The starting design is a 64-residue helical minibinder set against a bulb-type lectin domain-containing protein from an Oscillospiraceae bacterium.

Target sequence: MKQIFSGEVFEVLPTSNGIIFSYCKEVAEENIIVAYKMISFENGRFTDVAKNIYMITKFGNNYKAIANNCKNYITVKSLVLPNGKVFLLETDGSAILLDNDGTPVWTGSLTYRSSNPADIVLYNNALWAAYPECNVLLRYNLATMREELRIGGNKSPFDKPRDLFIDGDTVMVSNQGSKKLVEVNLNSYSVFEYEEFEEPLYQYIKVGDNRFAVLESGLYLI

Starting design: MSADMSLAEYLRELAKTEEGRDQAELALKYYELREDNPSAFNSLPHHHQRLGNRLIENAERARR

Modelled complex:
Amino acid sequence: MKQIFSGEVFEVLPTSNGIIFSYCKEVAEENIIVAYKMISFENGRFTDVAKNIYMITKFGNNYKAIANNCKNYITVKSLVLPNGKVFLLETDGSAILLDNDGTPVWTGSLTYRSSNPADIVLYNNALWAAYPECNVLLRYNLATMREELRIGGNKSPFDKPRDLFIDGDTVMVSNQGSKKLVEVNLNSYSVFEYEEFEEPLYQYIKVGDNRFAVLESGLYLI
Amino acid sequence: MSADMSLAEYLRELAKTEEGRDQAELALKYYELREDNPSAFNSLPHHHQRLGNRLIENAERARR
Repeated sequence: MKQIFSGEVFEVLPTSNGIIFSYCKEVAEENIIVAYKMISFENGRFTDVAKNIYMITKFGNNYKAIANNCKNYITVKSLVLPNGKVFLLETDGSAILLDNDGTPVWTGSLTYRSSNPADIVLYNNALWAAYPECNVLLRYNLATMREELRIGGNKSPFDKPRDLFIDGDTVMVSNQGSKKLVEVNLNSYSVFEYEEFEEPLYQYIKVGDNRFAVLESGLYLI
Repeated sequence: MSADMSLAEYLRELAKTEEGRDQAELALKYYELREDNPSAFNSLPHHHQRLGNRLIENAERARR
């Protein structure tokens, strides 16, 4: 495991030929800003990037329409559905479905037992959500938005699950509390402890053959 | 600082400037969420909690 960036990394996103990430940058007078860097797999070089490039990477070319619809809350996650519409998760657990031009066509809530999901992912025609305060994953029927299945709860394999990464038929669950990356097969519901870290685990992604982890101290190639 | 401007008032004033707008608006959203609905803040992805807490801390320091 190799540290490739030292500092407070907020989020890592895949790009076509590398990764892009947001981080806390200290500037003159010991102030901070949110800054962005890209790493190309071709040359391994870090490049400073503008906020708009990061926002397009995160939300797609419709990111301005997303911002207009989320003025009171911050979008936690966006998903492009099979029909091309965009599903948004907001900080209060509310969810918004946008049509092709960014117009809201449905709203609802993913709150479960007074807790909000920290992340959502799409697998086939189902939505999976992670609930850090309940230590569960829930599957929702995408057509009805009703809960179909729960993994975890009592004696849960999860401990503050905050980030989900789909890898084929599995989801990799980043457990902040236990510092464990847990693998869940989304067809058999088999659960395995895939990897354990020496620091709190905040995010895992895989881009091509490269695996990355965001830990307390920085960004790591694992 | 005139009349001990609140953090939210300070952030709204910063949001009127072009160079401060984006970060001030984001800090204000996290601050109001954390104050008005701490349960929702505690359920956020960790990167949102890190970012939110750091932006609020930075704004408090700069306001003083």

All structures and binding effects here are model predictions, and experiments might show otherwise. Binder helix 4 runs across target Phe10 and Ile32, helix 2 leans on target Ile74, and helix 3 and the following loop reach target Arg162. Residues belong to the binder unless identified as the target's.

## Candidate 1: His48Tyr

His48Tyr, in helix 4, presumably makes the binder far superior to the parent sequence in predicted binding. Histidine only grazes target Ile74, Thr75 and Val76. Tyrosine nestles against target Phe10, Ile74 and Thr75 and hydrogen-bonds to the Phe10 backbone, and the pose shifts. Its longer reach probably anchors the helix. The mutation is kept.

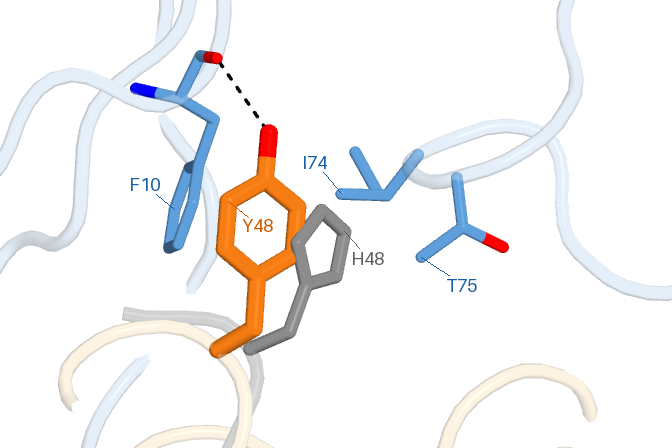
His48Tyr beside target Phe10, Ile74 and Thr75, with the old binder laid onto the new pose, the old side chain gray, the new orange and target residues blue. Dashes in these pictures mark polar contacts in a single prediction; the text goes by what most predictions agree on, which may be fewer bonds.

## Candidate 2: Leu26Phe and His47Phe

For Leu26Phe in helix 2 with His47Phe in helix 4, the predicted effect on binding is strongly unfavorable. Position 26 loses target Ile74. At 47, phenylalanine keeps target Phe10 and finds Val34, but gives up target Glu8, Tyr202 and a hydrogen bond to the Val9 backbone. The pose shifts, and either mutation could be responsible. Neither is kept.

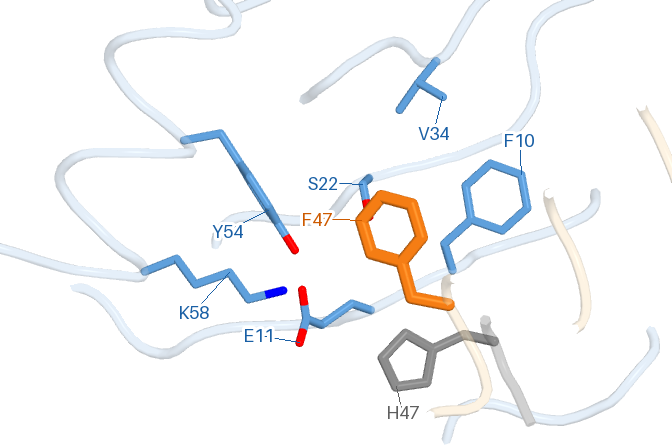
His47Phe near target Phe10, Glu11 and Val34, with the old binder laid onto the new pose.

## Candidate 3: His46Pro

It would seem that His46Pro leaves predicted affinity higher. In the parent sequence, this histidine at the start of helix 4 has no lasting hold on the target, whereas proline rests against target Tyr202. Proline suits both aromatic faces and the first turn of a helix, which may explain the gain. It joins Tyr48 in the parent sequence.

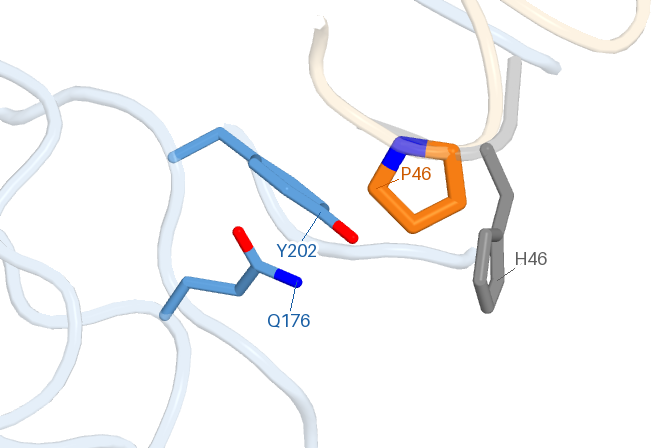
His46Pro with target Gln176 and Tyr202.

## Candidate 4: Asp22Glu and Leu51Asn

With Asp22Glu and Leu51Asn, predicted affinity is greatly diminished. In the parent sequence, Asp22 forms a salt bridge from helix 2 to target Lys51, and Leu51 in helix 4 covers target Phe10 and Ile32. The candidate cannot be placed reliably, so its contacts are unknown. A polar amide on that hydrophobic patch is a plausible cause, though untested alone. Both mutations are dropped.

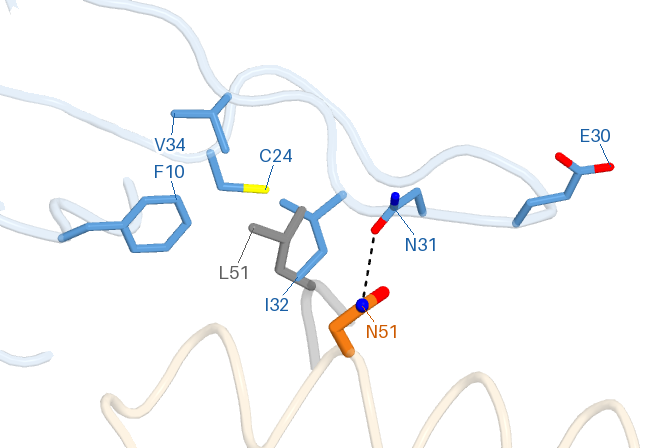
Leu51Asn among target Phe10, Cys24, Ile32 and Val34.

## Candidate 5: Leu51Trp

Leu51Trp is expected to make the binder far inferior to the parent sequence. Tryptophan retains target Phe10 and Ile32 and adds Cys24 and Val34, while Lys29 loses target Ile74. The broader contact does not explain the decline, but the double ring may be too bulky to sit comfortably. Leucine stays.

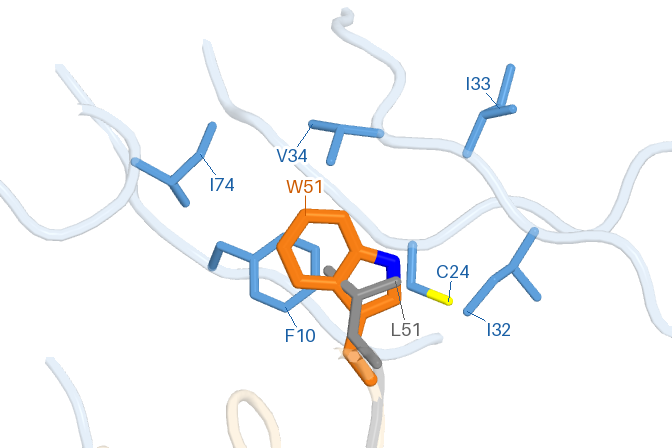
Leu51Trp among target Phe10, Cys24, Ile32 and Val34.

## Candidate 6: Lys29Arg and Leu44Ser

The computed verdict on Lys29Arg with Leu44Ser is strongly unfavorable for binding. In helix 2, arginine keeps target Ile74 but loses target Tyr73 and the backbone hydrogen bond with target Asn72. In the loop, serine only skims target Thr91, which leucine covers. Either thinned contact could be costly, and the pair is discarded.

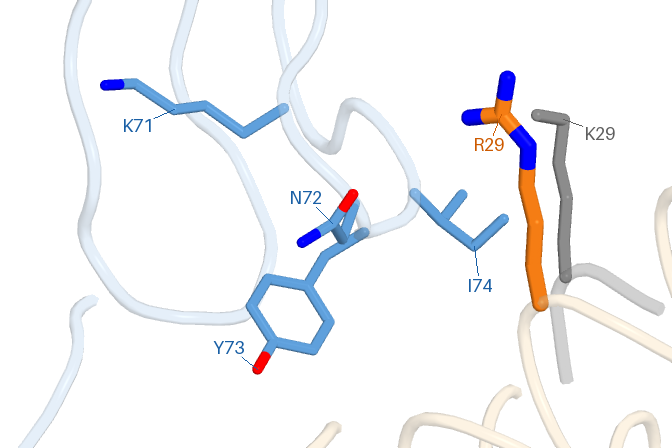
Lys29Arg beside target Asn72, Tyr73 and Ile74.

## Candidate 7: Pro45Ile

Pro45Ile appears to leave modelled affinity much lower. Both residues lie against target Arg162 and Tyr202, yet Tyr48 loses its hydrogen bond to target Phe10 and Arg54 its salt bridge to target Glu26. Proline's rigidity in this loop may help align helix 4, and it is retained.

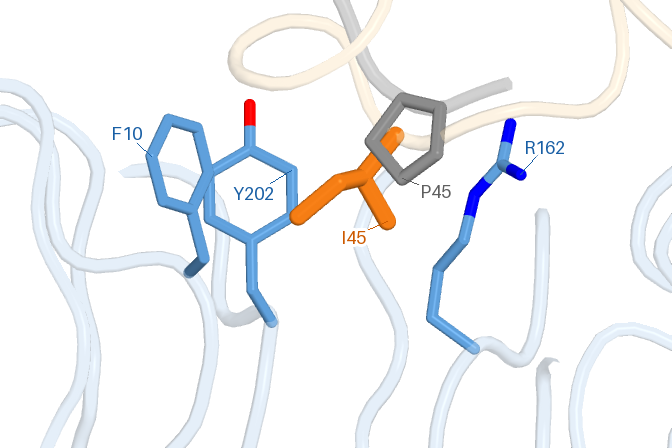
Pro45Ile near target Phe10, Arg162 and Tyr202.

## Candidate 8: Tyr48Ile

Under Tyr48Ile, predicted affinity falls far below that of the parent sequence. Isoleucine still touches target Phe10, but cannot hydrogen-bond to its backbone and loses target Ile74 and Thr75. Together with the histidine result, this suggests a need for both reach and a polar tip. Tyrosine stays.

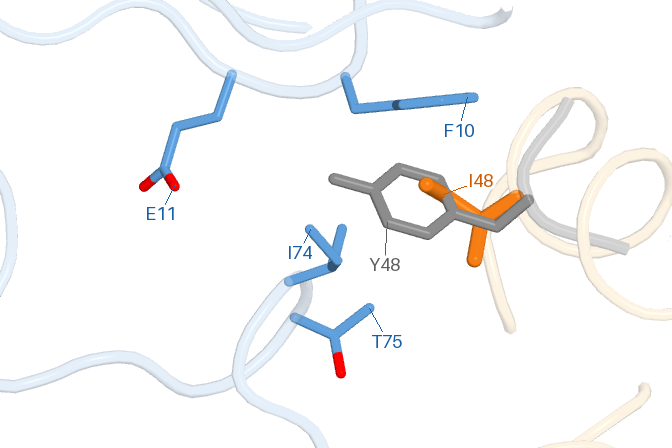
Tyr48Ile with target Phe10, Ile74 and Thr75.

## Candidate 9: His47Tyr and Arg54Ile

His47Tyr with Arg54Ile presumably yields a far inferior binder, as modelled. Tyrosine keeps only target Tyr202 of the histidine's partners. Further along helix 4, isoleucine still meets target Ile32 but forfeits the salt bridge to target Glu26 and the hydrogen bond to the Glu30 backbone. Both changes remove polar links, so their costs cannot be separated. Neither is kept.

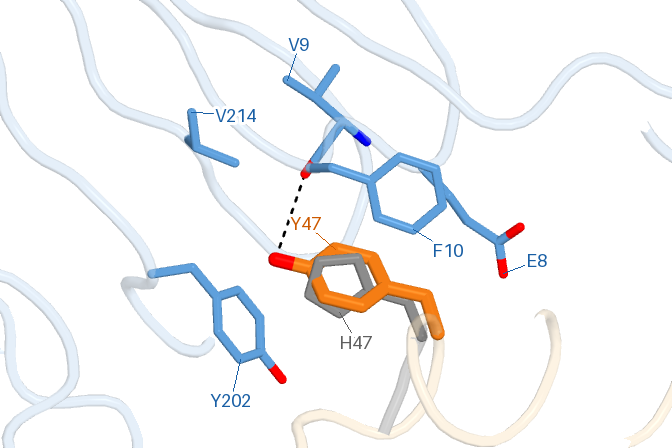
His47Tyr near target Glu8, Val9, Phe10 and Tyr202.

## Candidate 10: Leu33Met

For Leu33Met, in helix 2, the predicted effect on binding is unfavorable. Methionine trades target Asn72 for Tyr73, Ile74 and Thr91, while Lys29 loses target Tyr73 and Leu51 loses target Ile32. Those losses may offset the new contacts. Leucine remains.

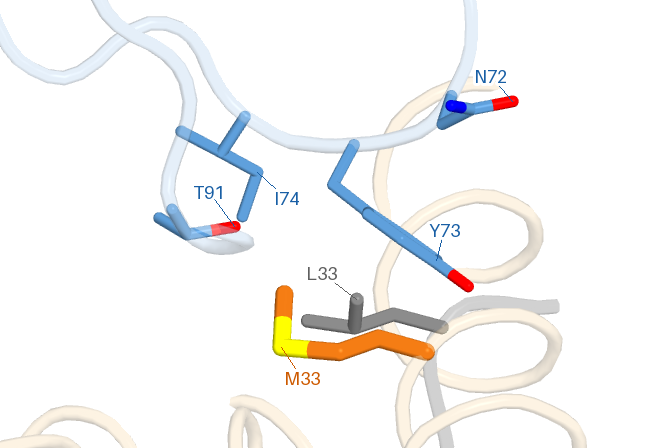
Leu33Met among target Asn72, Tyr73, Ile74 and Thr91.

## Candidate 11: Pro46Tyr

It would seem that Pro46Tyr leaves computed affinity much lower. Tyrosine abandons target Tyr202 and merely brushes target Glu216, whose salt bridge with Arg50 disappears. As with histidine, a protruding aromatic ring seems to suit this spot less than compact proline, which stays.

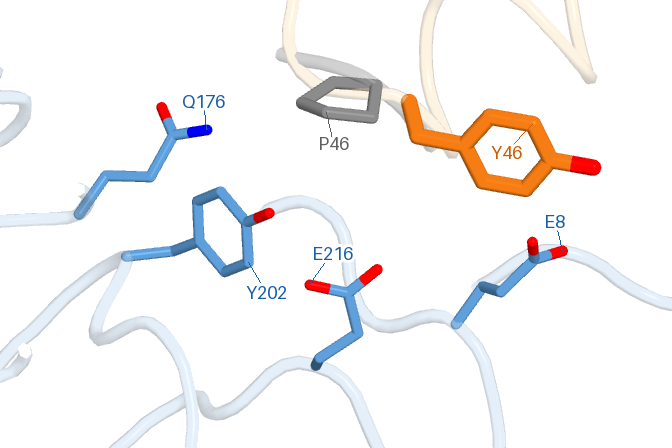
Pro46Tyr near target Gln176, Tyr202 and Glu216.

## Candidate 12: Leu55Tyr

With Leu55Tyr, in helix 4, predicted affinity is sharply diminished. Tyrosine preserves leucine's contact with target Ile32 and adds a hydrogen bond to that residue's backbone. The contacts offer no explanation for the loss, and the mutation is dropped.

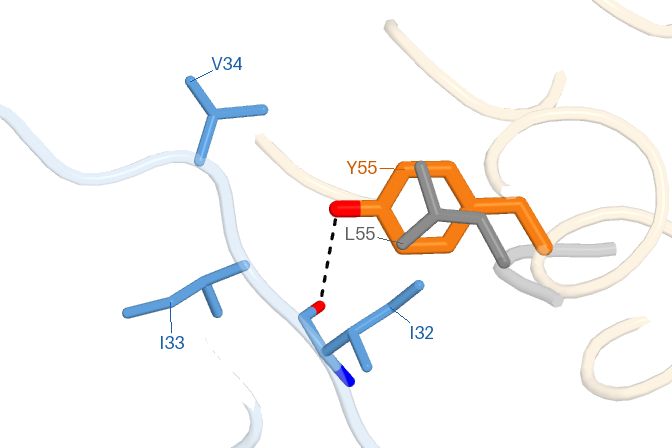
Leu55Tyr beside target Ile32, Ile33 and Val34.

## Candidate 13: Gln23Ser and Ser43Ala

Gln23Ser with Ser43Ala is expected to bind on par with the parent sequence. In helix 2, the shorter serine loses glutamine's hydrogen bond to the target Ile32 backbone. In helix 3, alanine preserves the backbone hydrogen bond to target Arg162 and touches target Glu133. The changes may be minor or may cancel, and neither is adopted.

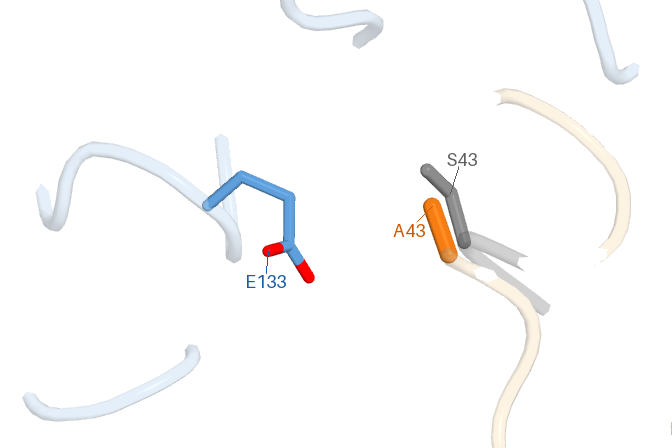
Ser43Ala beside target Glu133.

## Candidate 14: Leu51Phe and Asn58His

For Leu51Phe with Asn58His, the predicted effect on binding is favorable. Phenylalanine holds target Phe10 and Ile32 and extends to Cys24, Ile33 and Val34, perhaps filling the patch without tryptophan's bulk. Later in helix 4, histidine replaces a glancing contact with hydrogen bonds to target Asn31 and the Glu30 backbone. Either may supply the gain, and both enter the parent sequence.

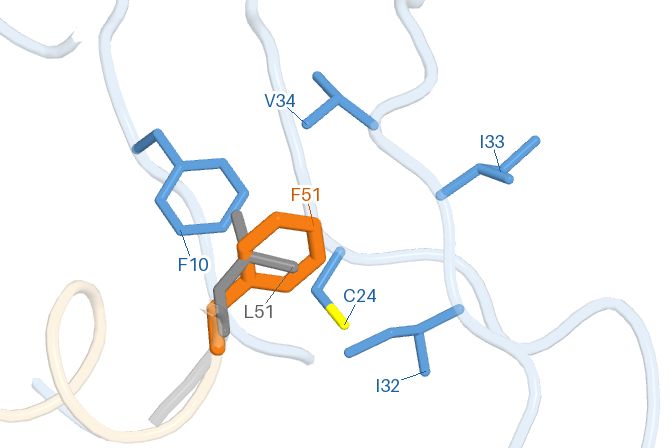
Leu51Phe among target Phe10, Cys24, Ile32, Ile33 and Val34.

## Candidate 15: Ala40Arg

Ala40Arg, in helix 3, appears to leave predicted affinity much lower. Arginine touches target Asp92 just as alanine does, forming no salt bridge despite the opposite charges. The contacts leave the decline unexplained, though crowding is possible. Alanine stays.

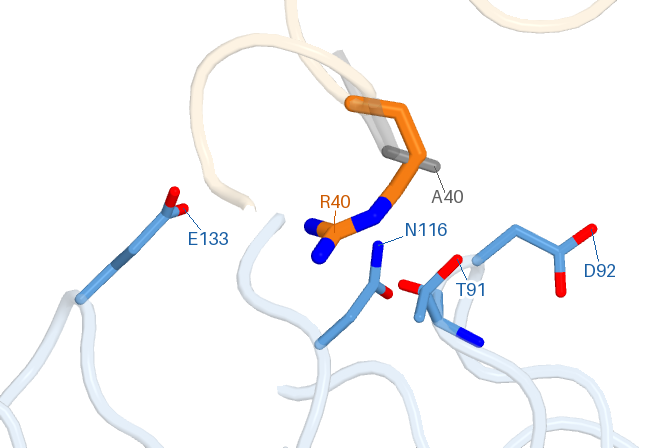
Ala40Arg near target Thr91, Asp92, Asn116 and Glu133.

## Candidate 16: Ser43Thr

With Ser43Thr, modelled affinity is retained from the parent sequence. The hydrogen bond to target Arg162 persists, as it does with alanine. It comes from the binder's backbone, which probably explains the tolerance for different small side chains. Serine remains.

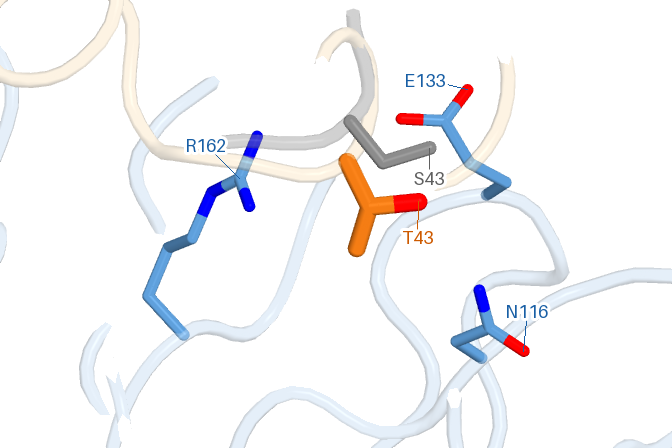
Ser43Thr near target Asn116, Glu133 and Arg162.

## Candidate 17: Leu33Met

Leu33Met, now alongside Phe51 and His58, presumably leaves the binder on par with the parent sequence in predicted binding. Methionine keeps target Asn72 this time and adds Ile74 and Thr91, while His47 loses target Glu8. Its effect seems to depend on the surrounding sequence, but neither setting shows a benefit, and leucine stays.

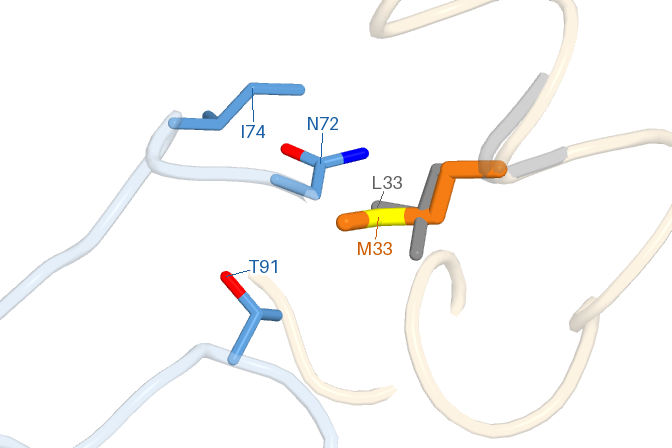
Leu33Met with target Asn72, Ile74 and Thr91.

## The final design and the target's preferences

The best design is candidate 14, carrying His46Pro, His48Tyr, Leu51Phe and Asn58His. It is predicted to bind far better than the starting design, with a confidently modelled interface.

Final design: MSADMSLAEYLRELAKTEEGRDQAELALKYYELREDNPSAFNSLPPHYQRFGNRLIEHAERARR

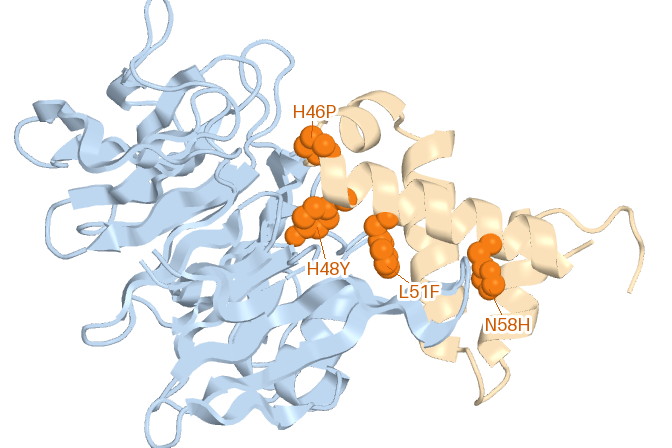
The whole final complex, with the target pale blue, the binder pale orange and side chains that differ from the start as orange spheres.

The predictions favor an interface carried by helix 4. Tyrosine at 48 spans target Phe10, Ile74 and Thr75 and hydrogen-bonds to the Phe10 backbone. Prolines at 45 and 46 meet target Tyr202. The hydrophobic patch around target Phe10 and Ile32 suits leucine at 55 and a medium-sized nonpolar residue at 51, where phenylalanine is favored in combination with His58.

Around this core, the favored design has polar side chains. His47 and His58 make hydrogen bonds, while Arg50, Arg54 and Arg61 pair with target Glu8 and Glu216, Glu26, and Glu30 respectively. None of these is varied alone, so their individual worth is uncertain. Position 43 accepts several small residues.

The predictions argue against replacing either proline with the larger residues tried, shortening Tyr48, or introducing tryptophan at 51, tyrosine at 55 or arginine at 40. On this target, an extra contact or hydrogen bond does not by itself improve predicted binding.